Antibody Fv variants against a polyhydroxyalkanoic acid system protein

The target is a polyhydroxyalkanoic acid system protein from Spongiibacteraceae, possibly one domain of it. Its name links it to the granules in which bacteria store polyester.

Target sequence: MANIQITHDYTMPADELKAKIDELAAEMAGRYQLQCTWSADNCMKFQRSGASGEIRINDGHLALSLKLGMMLGAFKSTIEKDMKKFLIDTIR

The site centres on a loop carrying Gly69 and Met70 and the helix that follows, with Met71, Leu72, Ala74, Phe75, Thr78, Ile79 and Asp82. Arg31 and Tyr32 come from another helix, and Arg48, Ala51, Lys67 and Leu68 from strands. The surface is largely hydrophobic, with charges of both signs.

The binder is an antibody Fv, numbered sequentially along each chain. Its residues are always marked VH or VL; unmarked residues belong to the target.

Starting VH and VL: VH: QVQLLQSGAELVRPGASVTLSCKASGYNFTGYIFHWVKQTPVRGLDWIGAFLPAFDAAASNQKVKGRAILTADKSSSTAYMELRSLTSEDSAVYYCTRTDLFDYFEVWGTGTTVTVSS VL: DVLMTQTPLSLPVSLGGQASISCRSSQSLLDDDGDTPLEWYLQKPGQSPKLLIYKDRNRASGVPDRFSGSGSGTDFTLKISRVETEDLGVYYCFQTVHTPYTFGGGTKLEIK

In the starting model, VH Ile33 and VH Leu52 rest on Leu72 and Phe75, while the VL Tyr101 side chain hydrogen-bonds to the backbone of Met70, Met71 and Ala74. The structures are computed, not measured, and every effect on binding comes from a structure prediction model's scoring of the interface. Each mutant below is compared with the parent sequence, the best design up to that point.

1. The first mutant combines VH F51S, L101F and D103R. VH Phe51 only grazes Phe75, and VH Leu101 only grazes Ser49. VH Asp103 sits against Gly69 and Met70 and hydrogen-bonds to the Met70 backbone. What the triple mutant is predicted to do to binding is reduce it, and the parent sequence stays. The model does not place this mutant reliably, so its contacts offer no explanation.

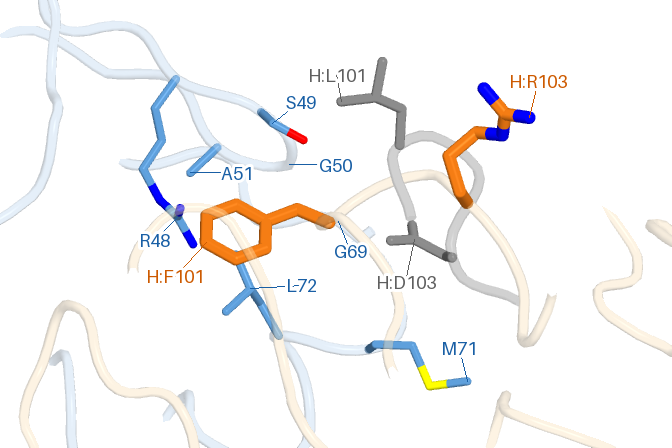
VH L101F and D103R, laid onto the earlier design's pose near Arg48, Ser49, Gly50, Ala51, Gly69, Met71 and Leu72, with old side chains gray, new ones orange and target residues blue. These views use one predicted model apiece and draw its polar contacts as dashes; the text follows the consensus of the predictions, so the two can differ.

2. The next mutant pairs VH Y32A with VL P37Y. VH Tyr32 makes only slight contact with Arg48; VL Pro37 lies against Met70. The change seems to help, by prediction, and both mutations enter the parent sequence. VH Ala32 has no steady contact, VL Tyr37 still covers Met70, and the VL Asp31 side chain now hydrogen-bonds to the Met1 backbone. Tyrosine's larger aromatic surface may suit Met70, but the pair is not separated.

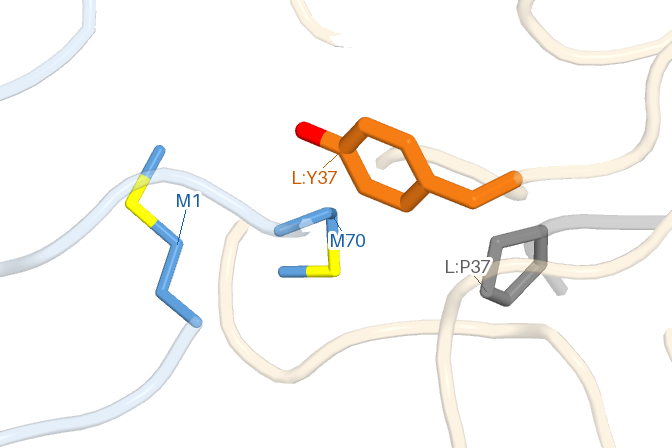
VL P37Y, shown with Met1 and Met70.

3. Here VH F55L joins VL F94G. VH Phe55 touches Tyr32, Ile79, Asp82 and Met83, and VL Phe94 touches Met71. The mutant's predicted affinity decreases, so neither mutation is kept. VH Leu55 retains only Tyr32 and Ile79, and VL Gly94 has no steady contact. Both replacements are smaller, which probably costs hydrophobic contact.

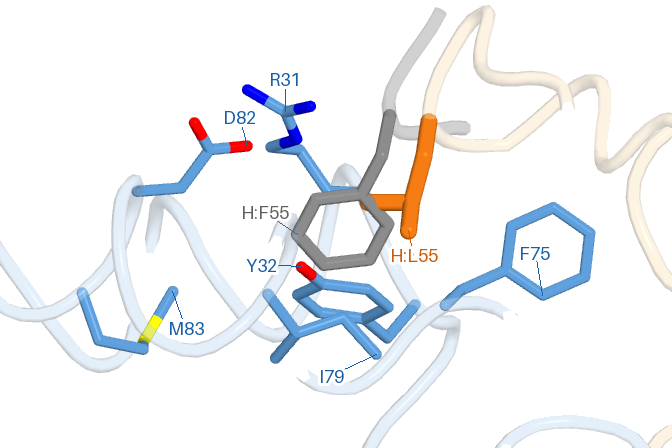
VH F55L, shown with Arg31, Tyr32, Phe75, Ile79, Asp82 and Met83.

4. This mutant carries VH F55E and F102I. VH Phe55 makes the contacts just described, and VH Phe102 merely brushes Ser49. What the double mutant does to binding, as predicted, is improve it; both mutations join the parent sequence. VH Glu55 forms a salt bridge with Arg31 and a hydrogen bond with Tyr32, and still touches Ile79, although Asp82 is a like charge nearby. VH Ile102 only skims Met71, while VH Leu101 moves onto Tyr32 and Leu72. Charge pairing with Arg31 is a plausible reason, though F102I is not tested apart.

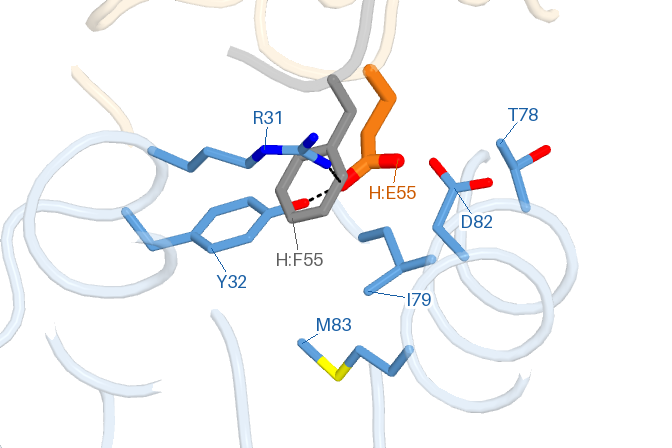
VH F55E, shown with Arg31, Tyr32, Thr78, Ile79, Asp82 and Met83.

5. VH E55L and A57L come together. VH Glu55 holds Arg31 and Tyr32 as above, and VH Ala57 rests on Phe75. The change seems to hurt predicted binding, and the parent sequence is unchanged. VH Leu55 touches Tyr32 and Gln33, and only its backbone hydrogen-bonds to Arg31. VH Leu57 spreads over Tyr32, Phe75 and Ile79, but VH Ile33 and VH Leu52 both lose Leu72. The lost charge pair probably outweighs the added hydrophobic surface.

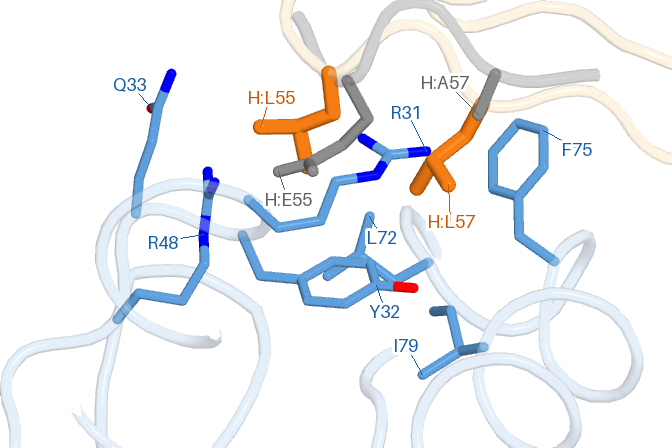
VH E55L and A57L, with the old binder laid onto the new pose, near Arg31, Tyr32, Gln33, Arg48, Leu72, Phe75 and Ile79.

6. Three mutations are combined: VH G31T, VH E55M and VL D32T. VH Gly31 scarcely meets Gln33, VH Glu55 pairs with Arg31, and VL Asp32 is just within reach of Asn3. Predicted affinity for the target decreases, and all three are dropped. VH Thr31 settles on Gln33 and VL Thr32 hydrogen-bonds to Lys67, but VH Met55 offers only hydrophobic contact with Tyr32, Thr78 and Ile79. An uncharged side chain cannot pair with Arg31, which may be the main loss.

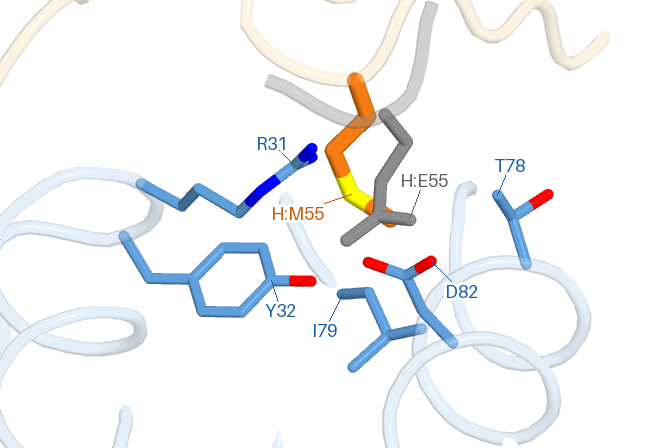
VH E55M, shown with Arg31, Tyr32, Thr78, Ile79 and Asp82.

7. VH F51M is made with VL Y37W. VH Phe51 makes marginal contact with Phe75, and VL Tyr37 covers Met70. What this mutant is predicted to do to binding is reduce it, so the parent sequence stands. VH Met51 is as marginal as before and VL Trp37 still covers Met70. VH Ala54 gains Tyr32 and VL Asp33 loses Met1. These small shifts do not clearly explain the result.

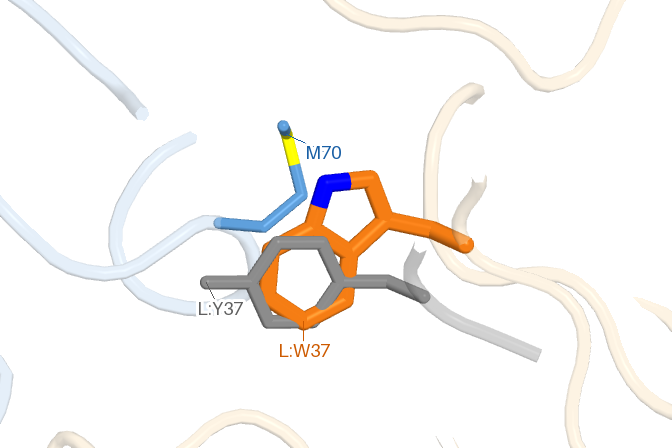
VL Y37W, shown with Met70.

8. VH E55D is paired with VL D33R. VH Glu55 bonds to Arg31 and Tyr32 and also touches Ile79; VL Asp33 lies against Met1. The change seems to hurt, again by prediction, and neither mutation is carried forward. VH Asp55 keeps the salt bridge and the hydrogen bond but loses Ile79. VL Arg33 hydrogen-bonds to Ser52, close to the like charge of Lys67. Aspartate's shorter side chain and the arginine's repulsion from Lys67 could both contribute.

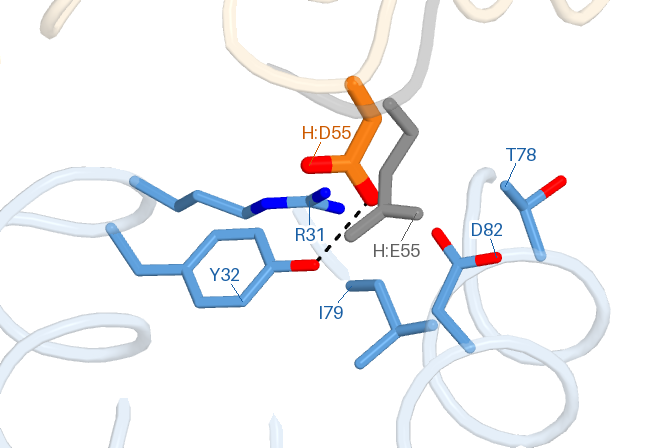
VH E55D, shown with Arg31, Tyr32, Thr78, Ile79 and Asp82.

9. This mutant has VH E55L, D100S and D103E. VH Glu55 pairs with Arg31, VH Asp100 hardly meets Gln33, and VH Asp103 contacts Gly69 and Met70, including the Met70 backbone. The mutant's predicted affinity decreases, leaving the parent sequence in place. VH Leu55 touches Tyr32 and Ile79 without the salt bridge, the VH Ser100 backbone hydrogen-bonds to Arg48, and VH Glu103 makes only faint contacts. Loss of charge at VH 55 is again a likely factor, but not an isolated one.

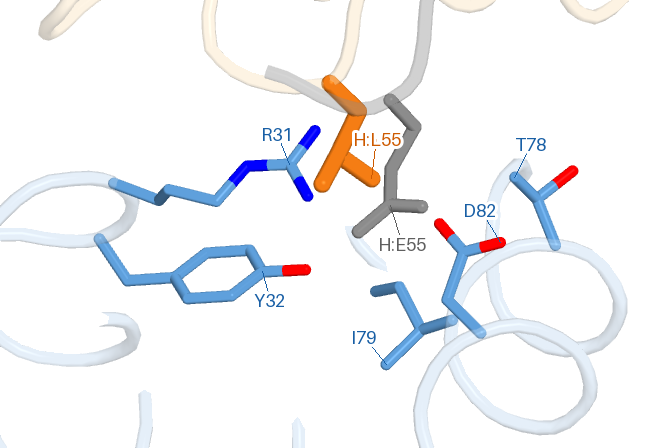
VH E55L, from the mutant with D100S and D103E, shown with Arg31, Tyr32, Thr78, Ile79 and Asp82.

10. All three mutations are in VL: D31E, Y37F and V97F. VL Asp31 touches Met1 and Met70, while VL Tyr37 and VL Val97 both lie on Met70. What the triple mutant does to predicted binding is reduce it, and none is retained. VL Glu31 gains a salt bridge with Lys67 but leaves Met1 and Met70; both phenylalanines still cover Met70. The contacts do not settle which mutation is responsible.

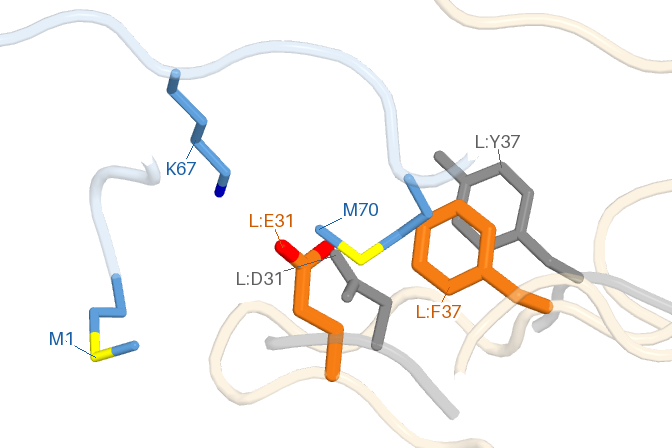
VL D31E and Y37F, shown with Met1, Lys67 and Met70.

11. VH E55L, L101V and D103E are made together. VH Glu55 pairs with Arg31, VH Asp103 contacts Gly69 and Met70, and VH Leu101 touches Tyr32, Gln33 and Leu72, with a backbone hydrogen bond to Arg48. The change seems to hurt in the model, and the parent sequence remains. VH Leu55 covers Arg31, Tyr32 and Ile79, VH Val101 is left with faint contacts to Arg48 and Ser49, and VH Glu103 keeps Met70. Valine's smaller size and the missing charge at VH 55 both fit the loss.

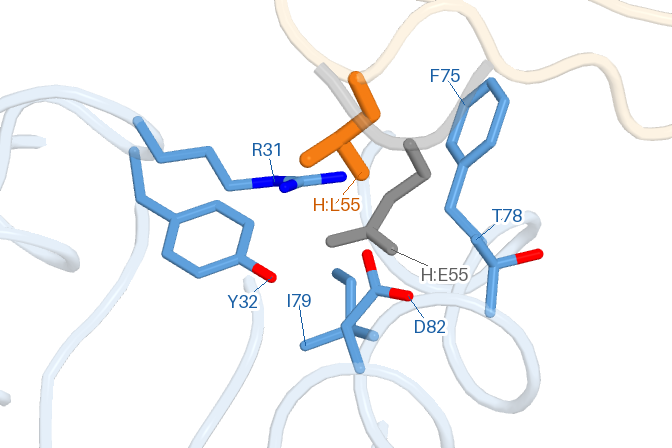
VH E55L, from the mutant with L101V and D103E, shown with Arg31, Tyr32, Phe75, Thr78, Ile79 and Asp82.

12. The mutations are VH G31L, T99M and F105L. VH Gly31 has little contact with Gln33; VH Thr99 and VH Phe105 both rest on Met71. Predicted affinity decreases, and the parent sequence is kept. VH Leu31 covers Gln33 and VH Met99 reaches both Met70 and Met71, yet VH Leu105 has no steady contact. Losing the aromatic ring at VH 105 may cost more than the other two side chains add.

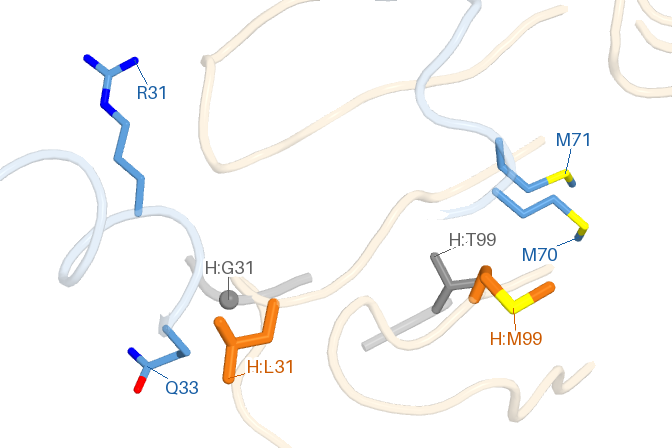
VH G31L and T99M, shown with Arg31, Gln33, Met70 and Met71.

13. VH A54W is combined with VH A58P. VH Ala54 slightly touches Arg31, and VH Ala58 slightly touches Phe75. What the double mutant is predicted to do to binding is reduce it, so both alanines stay. VH Trp54 lies over Arg31 and Tyr32, VH Pro58 behaves much like the alanine, and VH Ala57 loses Phe75. The tryptophan's bulk may disturb its neighbours.

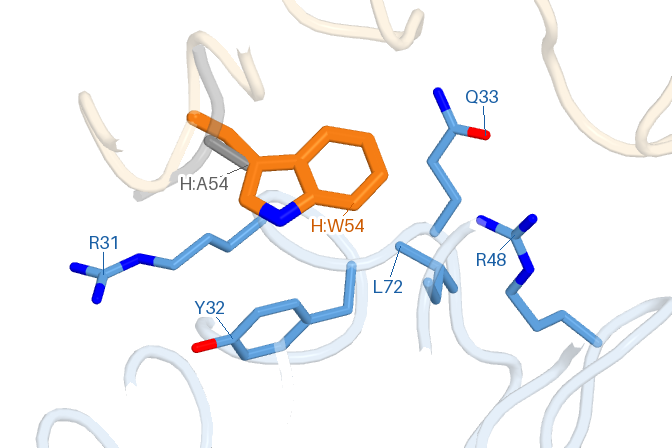
VH A54W, shown with Arg31, Tyr32, Gln33, Arg48 and Leu72.

14. This mutant brings together VH I102Y, VH D103S and VL T96F. VH Ile102 barely reaches Met71, VH Asp103 contacts Gly69 and Met70, and VL Thr96 sits on Met71. The change seems to help greatly, by prediction, and all three mutations enter the parent sequence. The VH Tyr102 side chain hydrogen-bonds to the Tyr32 backbone and touches Arg48, Gly50, Ala51, Leu68, Gly69 and Leu72. VH Ser103 keeps little of Met70, VL Phe96 covers Met70 and Met71, and VL Asp31 and VL Asp32 form salt bridges with Lys67. Two added aromatic side chains probably suit this hydrophobic surface, but their shares cannot be separated.

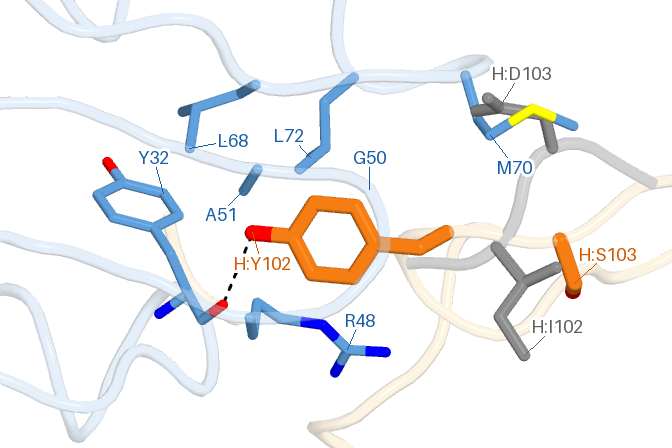
VH I102Y and D103S, shown with Tyr32, Arg48, Gly50, Ala51, Leu68, Met70 and Leu72.

15. VH L52Y is made with VH Y102F. VH Leu52 rests on Leu72 and Phe75, and VH Tyr102 has the broad contacts just described. The mutant's predicted affinity decreases sharply, and neither mutation is kept. VH Tyr52 keeps Leu72 and Phe75 and its side chain hydrogen-bonds to the Arg31 backbone, but VH Phe102 retains only Arg48. Phenylalanine lacks the hydroxyl group, so it cannot replace tyrosine's hydrogen bond, a likely part of the loss.

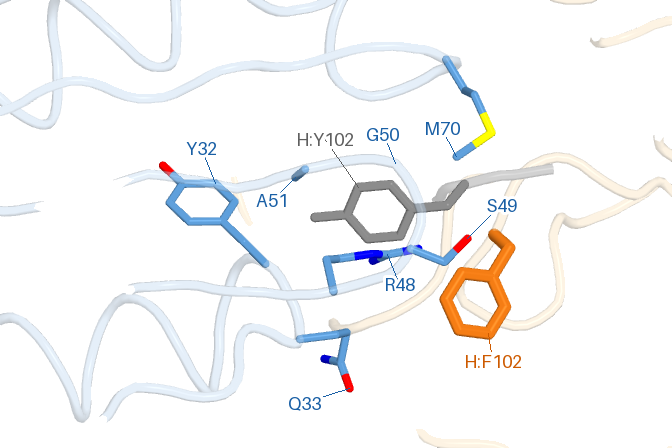
VH Y102F, shown with Tyr32, Gln33, Arg48, Ser49, Gly50, Ala51 and Met70.

16. VH L101V is paired with VL F96P. VH Leu101 touches Tyr32, Gln33 and Leu72, and VL Phe96 covers Met70 and Met71. What this mutant does to predicted binding is reduce it by a large margin, and the parent sequence holds. VH Val101 keeps only Leu72, VL Pro96 keeps only Met71, and VH Tyr102 loses Gly50. Both new side chains are smaller, which fits the lost contact.

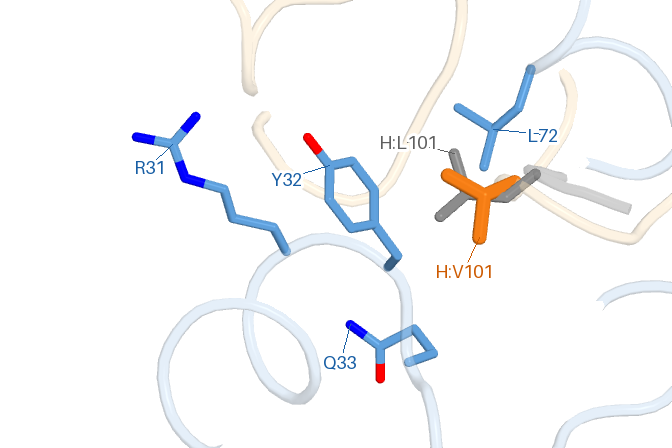
VH L101V, shown with Arg31, Tyr32, Gln33 and Leu72.

17. VH F51L comes with VH L52Q. VH Phe51 lightly touches Phe75, while VH Leu52 rests on Leu72 and Phe75. The change seems to hurt badly, as predicted, and both mutations are discarded. The mutant has no dependable modelled pose, so no contacts can be compared. A polar glutamine facing Leu72 and Phe75 is a plausible, unproven cause.

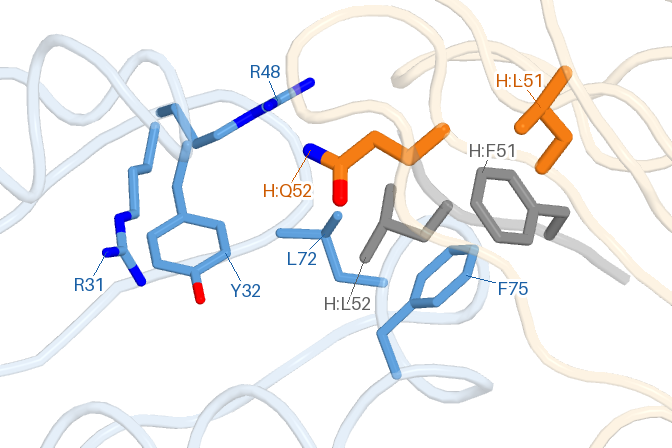
VH F51L and L52Q, shown with Arg31, Tyr32, Arg48, Leu72 and Phe75.

18. VH L52W is joined by VL D31Y. VH Leu52 rests on Leu72 and Phe75; VL Asp31 touches Met1 and forms a salt bridge with Lys67. Predicted affinity for the target falls steeply, and the parent sequence is unchanged. VH Trp52 adds Ile79, and VL Tyr31 gains Gly69, Met70 and a side-chain hydrogen bond to the Leu68 backbone. However, VH Ile33 loses Leu72 and VH Glu55 loses Ile79. The lost charge pair with Lys67 may contribute.

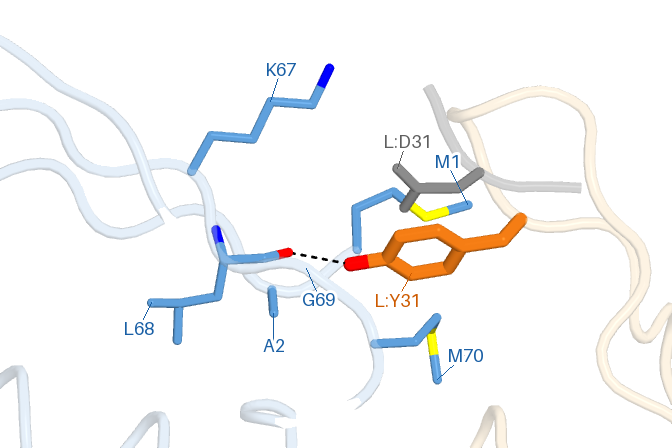
VL D31Y, shown with Met1, Ala2, Lys67, Leu68, Gly69 and Met70.

The best design overall is the mutant from paragraph 14. Relative to the start it carries VH Y32A, F55E, F102Y and D103S, and VL P37Y and T96F, and its predicted binding is far better.

Final VH and VL: VH: QVQLLQSGAELVRPGASVTLSCKASGYNFTGAIFHWVKQTPVRGLDWIGAFLPAEDAAASNQKVKGRAILTADKSSSTAYMELRSLTSEDSAVYYCTRTDLYSYFEVWGTGTTVTVSS VL: DVLMTQTPLSLPVSLGGQASISCRSSQSLLDDDGDTYLEWYLQKPGQSPKLLIYKDRNRASGVPDRFSGSGSGTDFTLKISRVETEDLGVYYCFQFVHTPYTFGGGTKLEIK

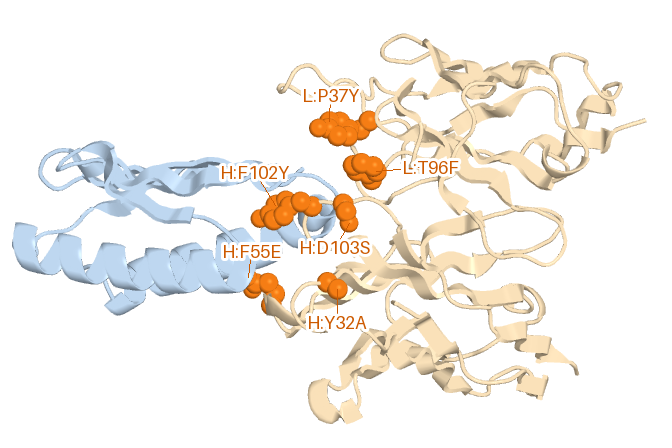
The whole final complex, with the target pale blue, the binder pale orange and the side chains that differ from the start as orange spheres.

This target wants a hydrophobic, partly aromatic binding surface with a few well-placed charges. The predictions favor leucine at VH 52, over Leu72 and Phe75: tyrosine, glutamine and tryptophan all accompany large losses. Leucine also looks best at VH 101, where phenylalanine and valine fare worse. At VH 102, tyrosine combines broad contact with a hydrogen bond to the Tyr32 backbone, and phenylalanine does not match it.

Near Arg31, the predictions favor glutamate at VH 55. Leucine and methionine lack the charge, and aspartate keeps it but appears too short. Lys67 is best faced with acidic side chains at VL 31 and 32. Around Met70 and Met71, aromatic residues at VL 37, VL 96 and VH 105 look useful, with tyrosine preferred at VL 37.

What to avoid is a positive charge near Lys67, small or uncharged side chains opposite Arg31, and extra bulk at VH 54 or VH 57. VH 103 is less clear: arginine and glutamate appear only in losing mutants, yet serine belongs to the best one, so aspartate is not essential there. Since every mutant combines mutations, these preferences remain computed tendencies, not isolated effects.